A site built mostly from loops poses an awkward chemical problem: a binder has to cover scattered nonpolar patches while replacing the water around exposed backbone and polar side chains. On this target, a DUF3168 domain-containing protein from Micromonosporaceae, the site combined a run of prolines, a leucine, several threonines and an arginine.

Target sequence: MIREHADAVLALLRAAPGTTALTVYDGAVAEDPVTGRSKPPPYALVYFADADPEEPDSRPLSARPARYVLRAYVHSVGLTATASRSVAERVRAALLNVRPTVAGRQCWPIRREDGQPPQRDDSTGSPVMDRVDVYRLESEPA

Starting design, a 79-residue minibinder: SAKEDAELERLMREAGVLFVEVAEKFPDNKEAKRLEREIIAALEEFENLKNPSVEEQQAVLQKIRDLLQQLRDVIARNN

A model of the two together, with the target as the first chain:
């Protein structure tokens, strides 16, 4: 289930409009095969997580829709804050309010989750700027 | 313009390659770290230009190229 939904999100990102192609990575930044060094920004790096099936719900347990929920944690990375923001705006344009296509599923428009502040990634001493936005994809059987 | 924006992205990627090399080989080299800050500032200068002429864009791009060359020279001296 996660693969089909993740592939739909990645396809939308890789088709993002702009003067240059948006570089998109799934779970890991590509490495130069000769040097072993990570490819430089700008890029979008995406981590996927589906809903925790163990999380409690205040509604009665007897009726749950066959709903699937996927979160895409999209890191918009640039050498500058402006470059990171530019990547994030391209990500937003590609995903927000877009209804993805997943075979056998009816998908809702993708939403951005509010309430988590942007975080600066200074942990490595690297000069990169890393902004995270979380997108929520929901689907039900068609 | 689209040409200048594409050149900025190319220079930004080149800068990123050099920054990773500095971090691996010369993490405490103060001249390299100063040049990194100056390159970042020049990238930001380009990105913050408002309705620039091509001449204004090219002037900032040339500053970035010159700084990248200085960083390459520092790396070469310390290899």
């Amino acid at each position: 289930m996660i693969r089909e939904h993740a592939d739909a999100v990645l396809a939308l990102l890789r088709a993002a409009p702009g003067t240059t192609a948006l570089t998109v990575y799934d779970g890991a930044v590509a490495e130069d095969p000769v040097t072993g060094r990570s490819k430089p920004p700008p890029y979008a790096l995406v981590y996927f997580a589906d809903a925790d099936p163990e999380e409690p719900d205040s509604r009665p347990l007897s009726a749950r829709p066959a709903r699937y929920v996927l979160r895409a944690y999209v890191h918009s990375v640039g050498l500058t804050a402006t470059a990171s923001r530019s990547v994030a705006e391209r990500v937003r344009a590609a995903l927000l309010n877009v209804r993805p296509t997943v075979a056998g599923r009816q998908c809702w428009p993708i939403r951005r989750e509010d309430g988590q502040p942007p975080q600066r990634d200074d942990s490595t001493g690297s000069p990169v700027m890393d902004r995270v936005d979380v997108y929520r994809l929901e689907s039900e059987p068609a | 313009s689209a040409k200048e924006d594409a050149e900025l992205e190319r220079l930004m990627r080149e800068a990123g390659v050099l920054f990773v090399e500095v971090a691996e080989k010369f993490p405490d080299n103060k001249e390299a770290k100063r040049l990194e800050r100056e390159i970042i500032a020049a990238l930001e200068e380009f990105e913050n230009l408002k309705n620039p002429s091509v001449e204004e864009q090219q002037a900032v791009l040339q500053k970035i190229r010159d700084l990248l060359q200085q960083l390459r020279d520092v790396i070469a001296r310390n290899n």

The binder's first helix lay across the target's Pro40, Pro42 and Leu79, with polar contacts to Thr20, Thr23 and Arg37. Its second helix met the target's Leu79, Thr80 and Thr82. All structures and changes in binding described here were computed, and none was measured in an experiment. Each round made its swaps on the incumbent, the best design up to that point.

## Round 1: positions 12 and 25

The swaps M12Q and K25M, both in the first helix, were predicted to boost binding, and the pair was carried forward. Binder Met12 had rested against the target's Leu79 and Ala83. Gln12 lay against Pro42 and Leu79 and added a hydrogen bond to the Leu79 backbone, a use of exposed loop backbone that suits an amide. Binder Lys25 had held a positive charge near the target's Arg37, whereas the neutral Met25 only grazed it. The new hydrogen bond and the relief of repulsion were both plausible contributors, but neither was tested alone.

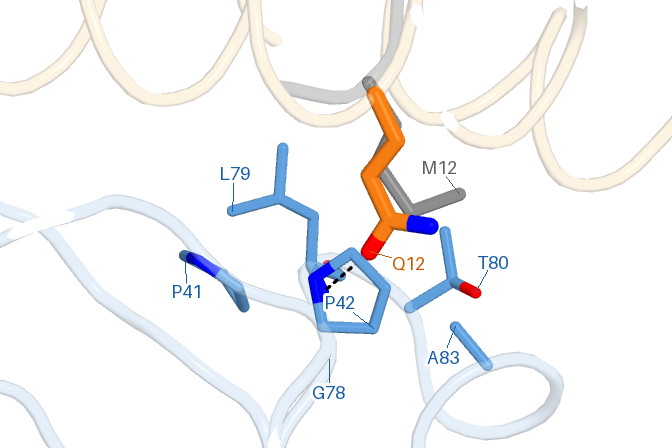
M12Q, with the old side chain in gray, the new one in orange and target residues, including Pro42, Leu79 and Ala83, in blue. Dashes in these pictures mark polar contacts in a single prediction; the discussion ignores those that don't recur across predictions.

## Round 2: positions 17 and 48

Together, V17T and N48A were expected to enhance affinity, so this variant became the incumbent. In the first helix, Val17 had sat against the target's Pro40, which the more polar Thr17 only brushed. In the second, Asn48 had made a glancing contact with target Thr82, and Ala48 had no lasting partner. Both contacts became lighter, so they did not explain the gain.

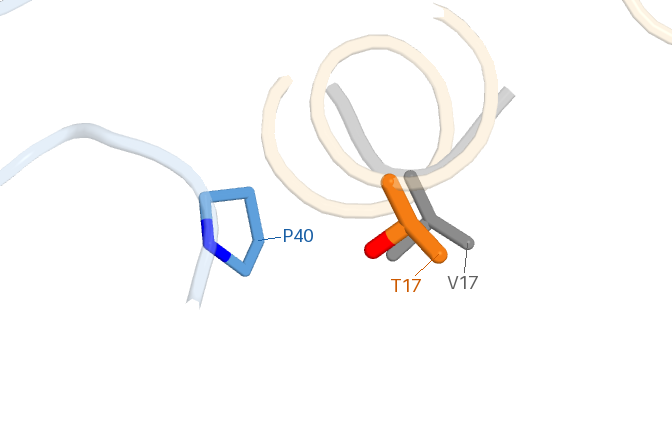
V17T beside the target's Pro40.

## Round 3: positions 19 and 43

F19Y with L43Y was predicted to diminish binding sharply, and the incumbent stayed. Phe19 in the first helix had leaned on the target's Leu79, while Leu43 in the second covered Leu79 and Thr80. The variant could not be placed reliably on the target, leaving its contacts unknown. Extra bulk and hydroxyl groups may have been a poor match for the nonpolar surface of that leucine.

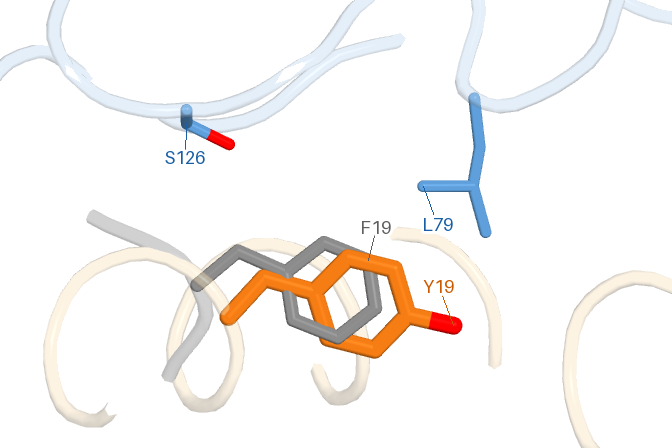
F19Y with the target's Leu79 and Ser126.

## Round 4: positions 15 and 43

Combining A15R with L43Y was expected to reduce affinity greatly, and neither swap was kept. Ala15 in the first helix had just reached the target's Leu79, which binder Leu43 also contacted. No dependable arrangement emerged for the variant. Tyr43 was common to this loss and the previous one, which made it a suspect, although a long, charged arginine near the target's leucine could have done harm of its own.

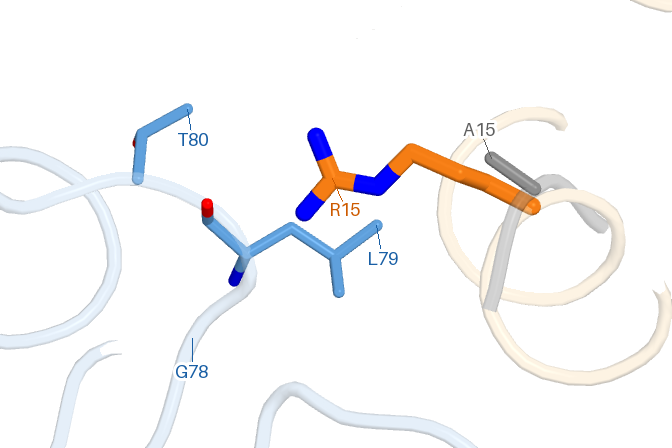
A15R, laid onto the incumbent's pose, near the target's Gly78, Leu79 and Thr80.

## Round 5: positions 44 and 47

In the second helix, E44A and E47D were predicted to diminish binding severely and were discarded. Both glutamates had lain against the target's Thr80, and Glu47 had also hydrogen-bonded to it and touched Thr82. The variant's placement was too uncertain to describe. Aspartate keeps the charge but is one methylene shorter, so it may have lacked the reach, while alanine may have left Thr80 less covered.

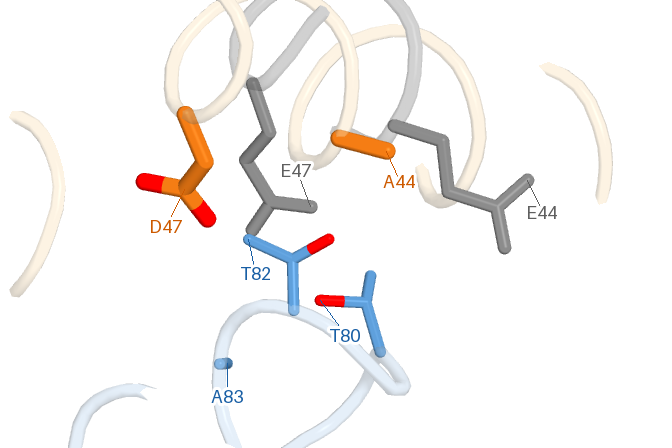
E47D and E44A with the target's Thr80, Thr82 and Ala83.

## Round 6: positions 12 and 47

A large reduction in affinity was expected from Q12Y and E47S, leaving the incumbent in place. Binder Tyr12 preserved the glutamine's contacts, including the hydrogen bond to the target's Leu79 backbone, and reached Ala83 too. Binder Ser47 still touched Thr82 but lost both the contact and the hydrogen bond with Thr80.

Elsewhere, binder Phe19, Glu36 and Ile40 met the target's Pro127, while binder Glu9 lost its hydrogen bond to Thr20 and its contacts with Thr20 and Pro42. The binder seemed to have shifted, gaining nonpolar contact that did not repay the lost polar links.

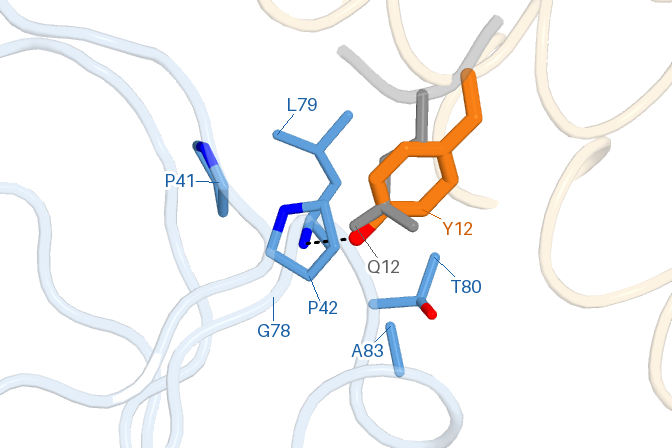
Q12Y among the target's Pro42, Leu79 and Ala83.

## Round 7: positions 12 and 47 again

Q12Y, now paired with E47T, was predicted to diminish binding markedly and was set aside. This time the model gave no trustworthy complex, so the fate of the hydrogen bonds to the target's Leu79 and Thr80 was unknown. Threonine, like serine and aspartate, is shorter than glutamate, which fitted a need for reach at binder position 47. The tyrosine could also have been responsible.

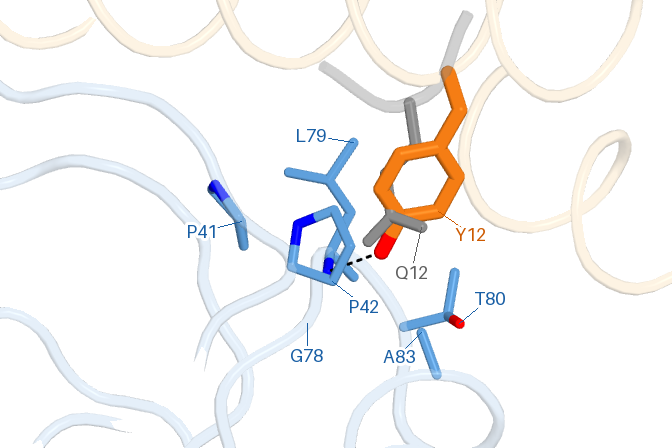
Q12Y with the target's Pro41, Pro42, Leu79 and their neighbours.

## Round 8: positions 13 and 33

R13P and K33V were expected to reduce affinity substantially, and the incumbent held. Arg13 in the first helix had stretched over the target's Pro40 and Pro42, hydrogen-bonding to Thr23 and the Pro42 backbone. Pro13 merely skimmed the proline run. Lys33 in the second helix had hydrogen-bonded to the backbone of target Gly125, whereas Val33 found no stable contact.

Binder Glu9 also drew away from Thr20 and Pro42, and binder Gln12 from Pro42. Neither new side chain could donate a hydrogen bond, and proline may have distorted the helix as well.

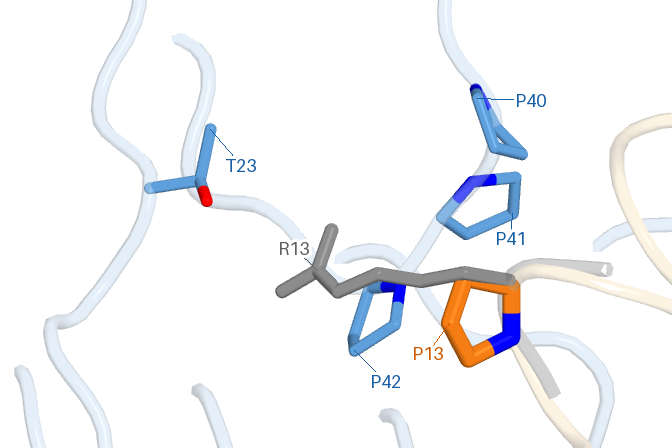
R13P with the target's Thr23, Pro40, Pro41 and Pro42.

## Round 9: positions 12 and 13

With Q12H and R13A, predicted binding diminished steeply, so the pair was dropped. Binder His12 kept its contact and backbone hydrogen bond with the target's Leu79 but left Pro42. Binder Ala13 made only faint contact with Pro40 and Pro41 and had none of the arginine's hydrogen bonds. Binder Phe19 and Ile40 picked up target Pro127, while Glu9 no longer rested on Thr20 and Pro42.

Because alanine suits a helix, this loss suggested that the arginine's interactions mattered in themselves, though the histidine's share could not be separated.

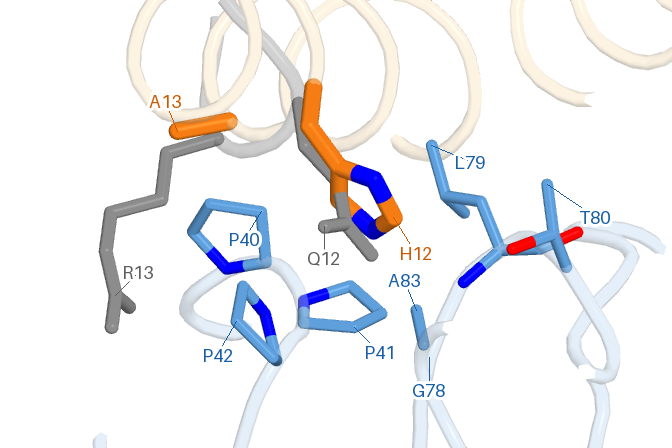
Q12H and R13A near the target's Pro40, Pro41, Pro42 and Leu79.

## Round 10: positions 24 and 44

The charge reversals E24R and E44R were expected to reduce affinity by a wide margin and were not adopted. Glu24 in the first helix had formed a salt bridge with the target's Arg37, and Glu44 in the second had touched Thr80. No reliable bound structure resulted. Repulsion between the new Arg24 and target Arg37 was a reasonable inference, with the effect of Arg44 unresolved.

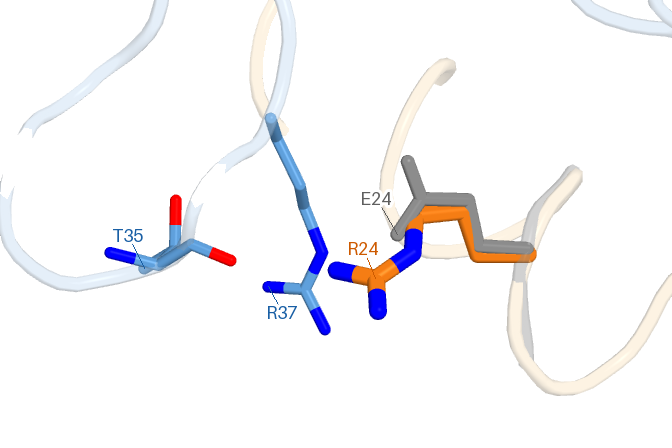
E24R, laid onto the incumbent's pose, near the target's Thr35 and Arg37.

## Round 11: positions 12 and 24

Q12L and E24D were predicted to diminish binding, and the incumbent was retained. Binder Asp24 preserved the contact and salt bridge with the target's Arg37. Binder Leu12 still met Leu79 but gave up the backbone hydrogen bond and the Pro42 contact.

Binder Glu9 lost Thr20, hydrogen bond included, and Pro42. New contacts from binder Phe19, Val20 and Met25 to target Pro127, Pro40 and Arg37, respectively, apparently did not compensate. With the salt bridge intact, the missing hydrogen bonds seemed the likelier cause.

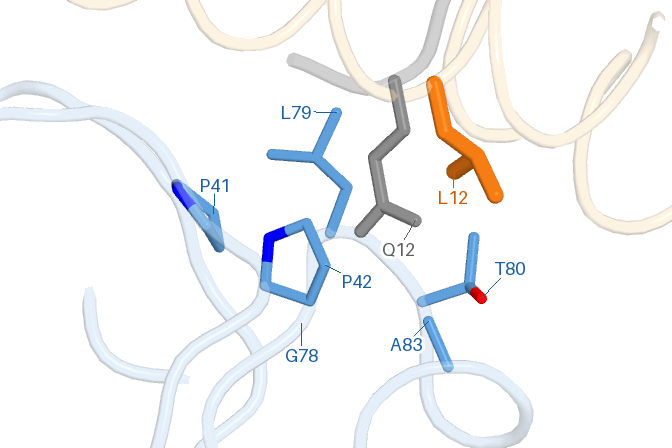
Q12L beside the target's Pro42, Leu79 and Ala83.

## Round 12: positions 21 and 24

Introducing E21L and E24W into the first helix was expected to reduce affinity, so neither went forward. Both glutamates had flanked the target's Arg37. Leu21 contacted target Thr35 instead, and Trp24 stayed against the arginine but could not form a salt bridge.

Binder Asp5 and Thr17 gained hydrogen bonds to target Thr19 and Asp32, respectively. Meanwhile, binder Ala23 and Lys33 lost their links to Gly125, and Leu43 parted from Leu79. The cost could have come from the lost charge pairing or from this wider rearrangement.

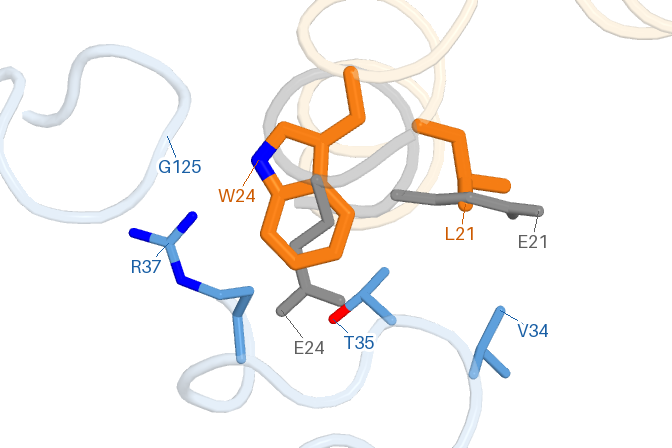
E24W and E21L with the target's Val34, Thr35, Arg37 and Gly125.

## Round 13: positions 23 and 43

A23P and L43I were predicted to diminish binding heavily and were rejected. Ala23 in the first helix had nestled against the target's Gly125 and Ser126, but Pro23 hardly reached Gly125. Binder Ile43 kept the contact with Thr80 and lost that with Leu79. Although binder Ala2 gained target Thr19, Gln12 lost Pro42 and Leu79, along with its backbone hydrogen bond. A proline within one helix, or a beta-branched residue on the other, may have unseated the binder around the target's leucine.

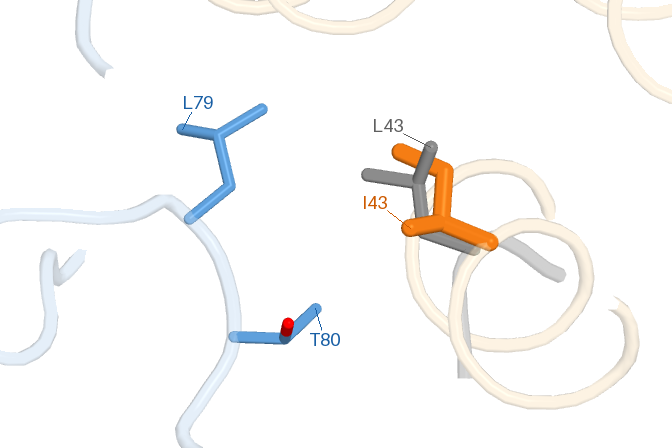
L43I next to the target's Leu79 and Thr80.

## Round 14: positions 6 and 40

For A6L with I40A, the expectation was much reduced affinity, and the incumbent stood. Ala6 in the first helix had lightly touched the target's Thr20, as Ile40 in the second had Leu79 and Thr80. The variant could not be positioned with confidence, and such marginal contacts did not explain so large a loss. Ile40 may have helped support the binder's own fold.

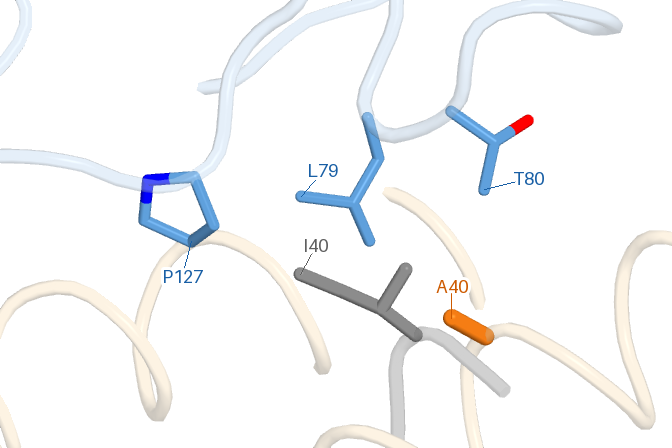
I40A with the target's Leu79, Thr80 and Pro127.

## Round 15: positions 21 and 33

The pair E21G and K33M was predicted to diminish binding greatly and was not kept. Binder Glu21 had lain along the target's Arg37, which Gly21 scarcely contacted. Binder Met33 lacked the lysine's hydrogen bond to the Gly125 backbone and had no persistent partner, and binder Ala23 lost Gly125 too. As with valine in round 8, removing the donor may have loosened the hold on this loop, although glycine could also have destabilized the first helix.

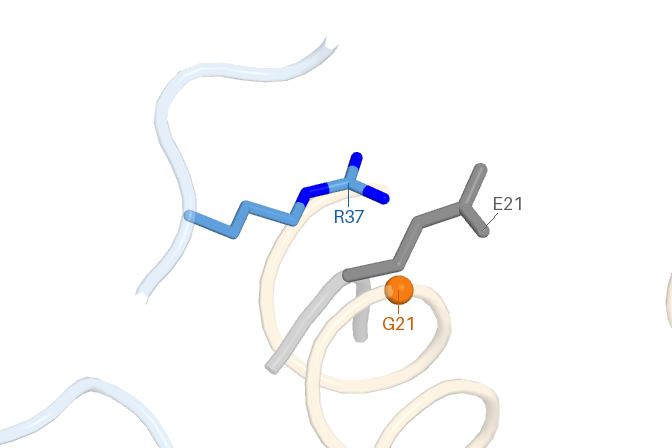
E21G beside the target's Arg37.

## Round 16: positions 19 and 47

F19P and E47L were expected to reduce affinity drastically, and the incumbent was unchanged. Binder Phe19 had covered the target's Leu79, while Glu47 had touched Thr82 and hydrogen-bonded to Thr80. The variant yielded no credible binding geometry. Proline removed an aromatic surface and probably strained the helix, and a leucine side chain cannot accept a hydrogen bond, so either swap could have caused the loss.

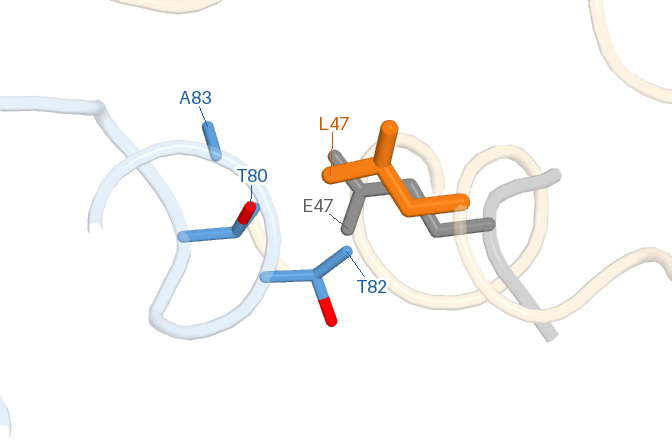
E47L, laid onto the incumbent's pose, near the target's Thr80, Thr82 and Ala83.

## The best design and what the predictions favored

The best design came from round 2 and carried M12Q, V17T, K25M and N48A. It was predicted to bind far better than the start, with a confidently modelled interface.

Final sequence: SAKEDAELERLQREAGTLFVEVAEMFPDNKEAKRLEREIIAALEEFEALKNPSVEEQQAVLQKIRDLLQQLRDVIARNN

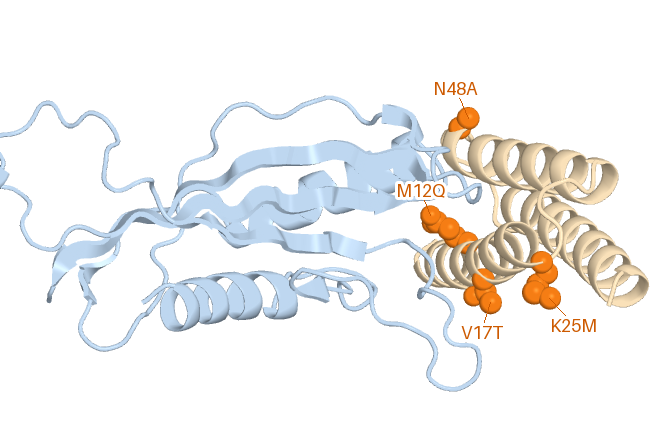
The final complex, with the target in pale blue, the binder in pale orange and the side chains that differ from the start as orange spheres.

Since every swap had a partner, preferences at single positions remained inferences. Along the target's prolines and threonines, the predictions favored long polar side chains that both covered surface and made hydrogen bonds: binder Glu9 to Thr20, Gln12 to the Leu79 backbone, Arg13 to Thr23 and the Pro42 backbone, and Glu47, alongside Glu44, to Thr80. Around the target's Leu79 they favored the nonpolar Phe19 and Leu43. Near target Arg37 they favored binder Val20 and Glu21, an acid at position 24 and a neutral residue at 25. At the target's Gly125 loop, a small Ala23 and a hydrogen bond donor such as Lys33 were preferred.

The predictions disfavored designs with proline or glycine in the first helix, positive charge facing target Arg37, tyrosine or isoleucine at binder position 43, or a shorter or nonpolar residue at 47. Above all, they favored keeping the hydrogen bonds to the target's loops over trading them for extra nonpolar contact.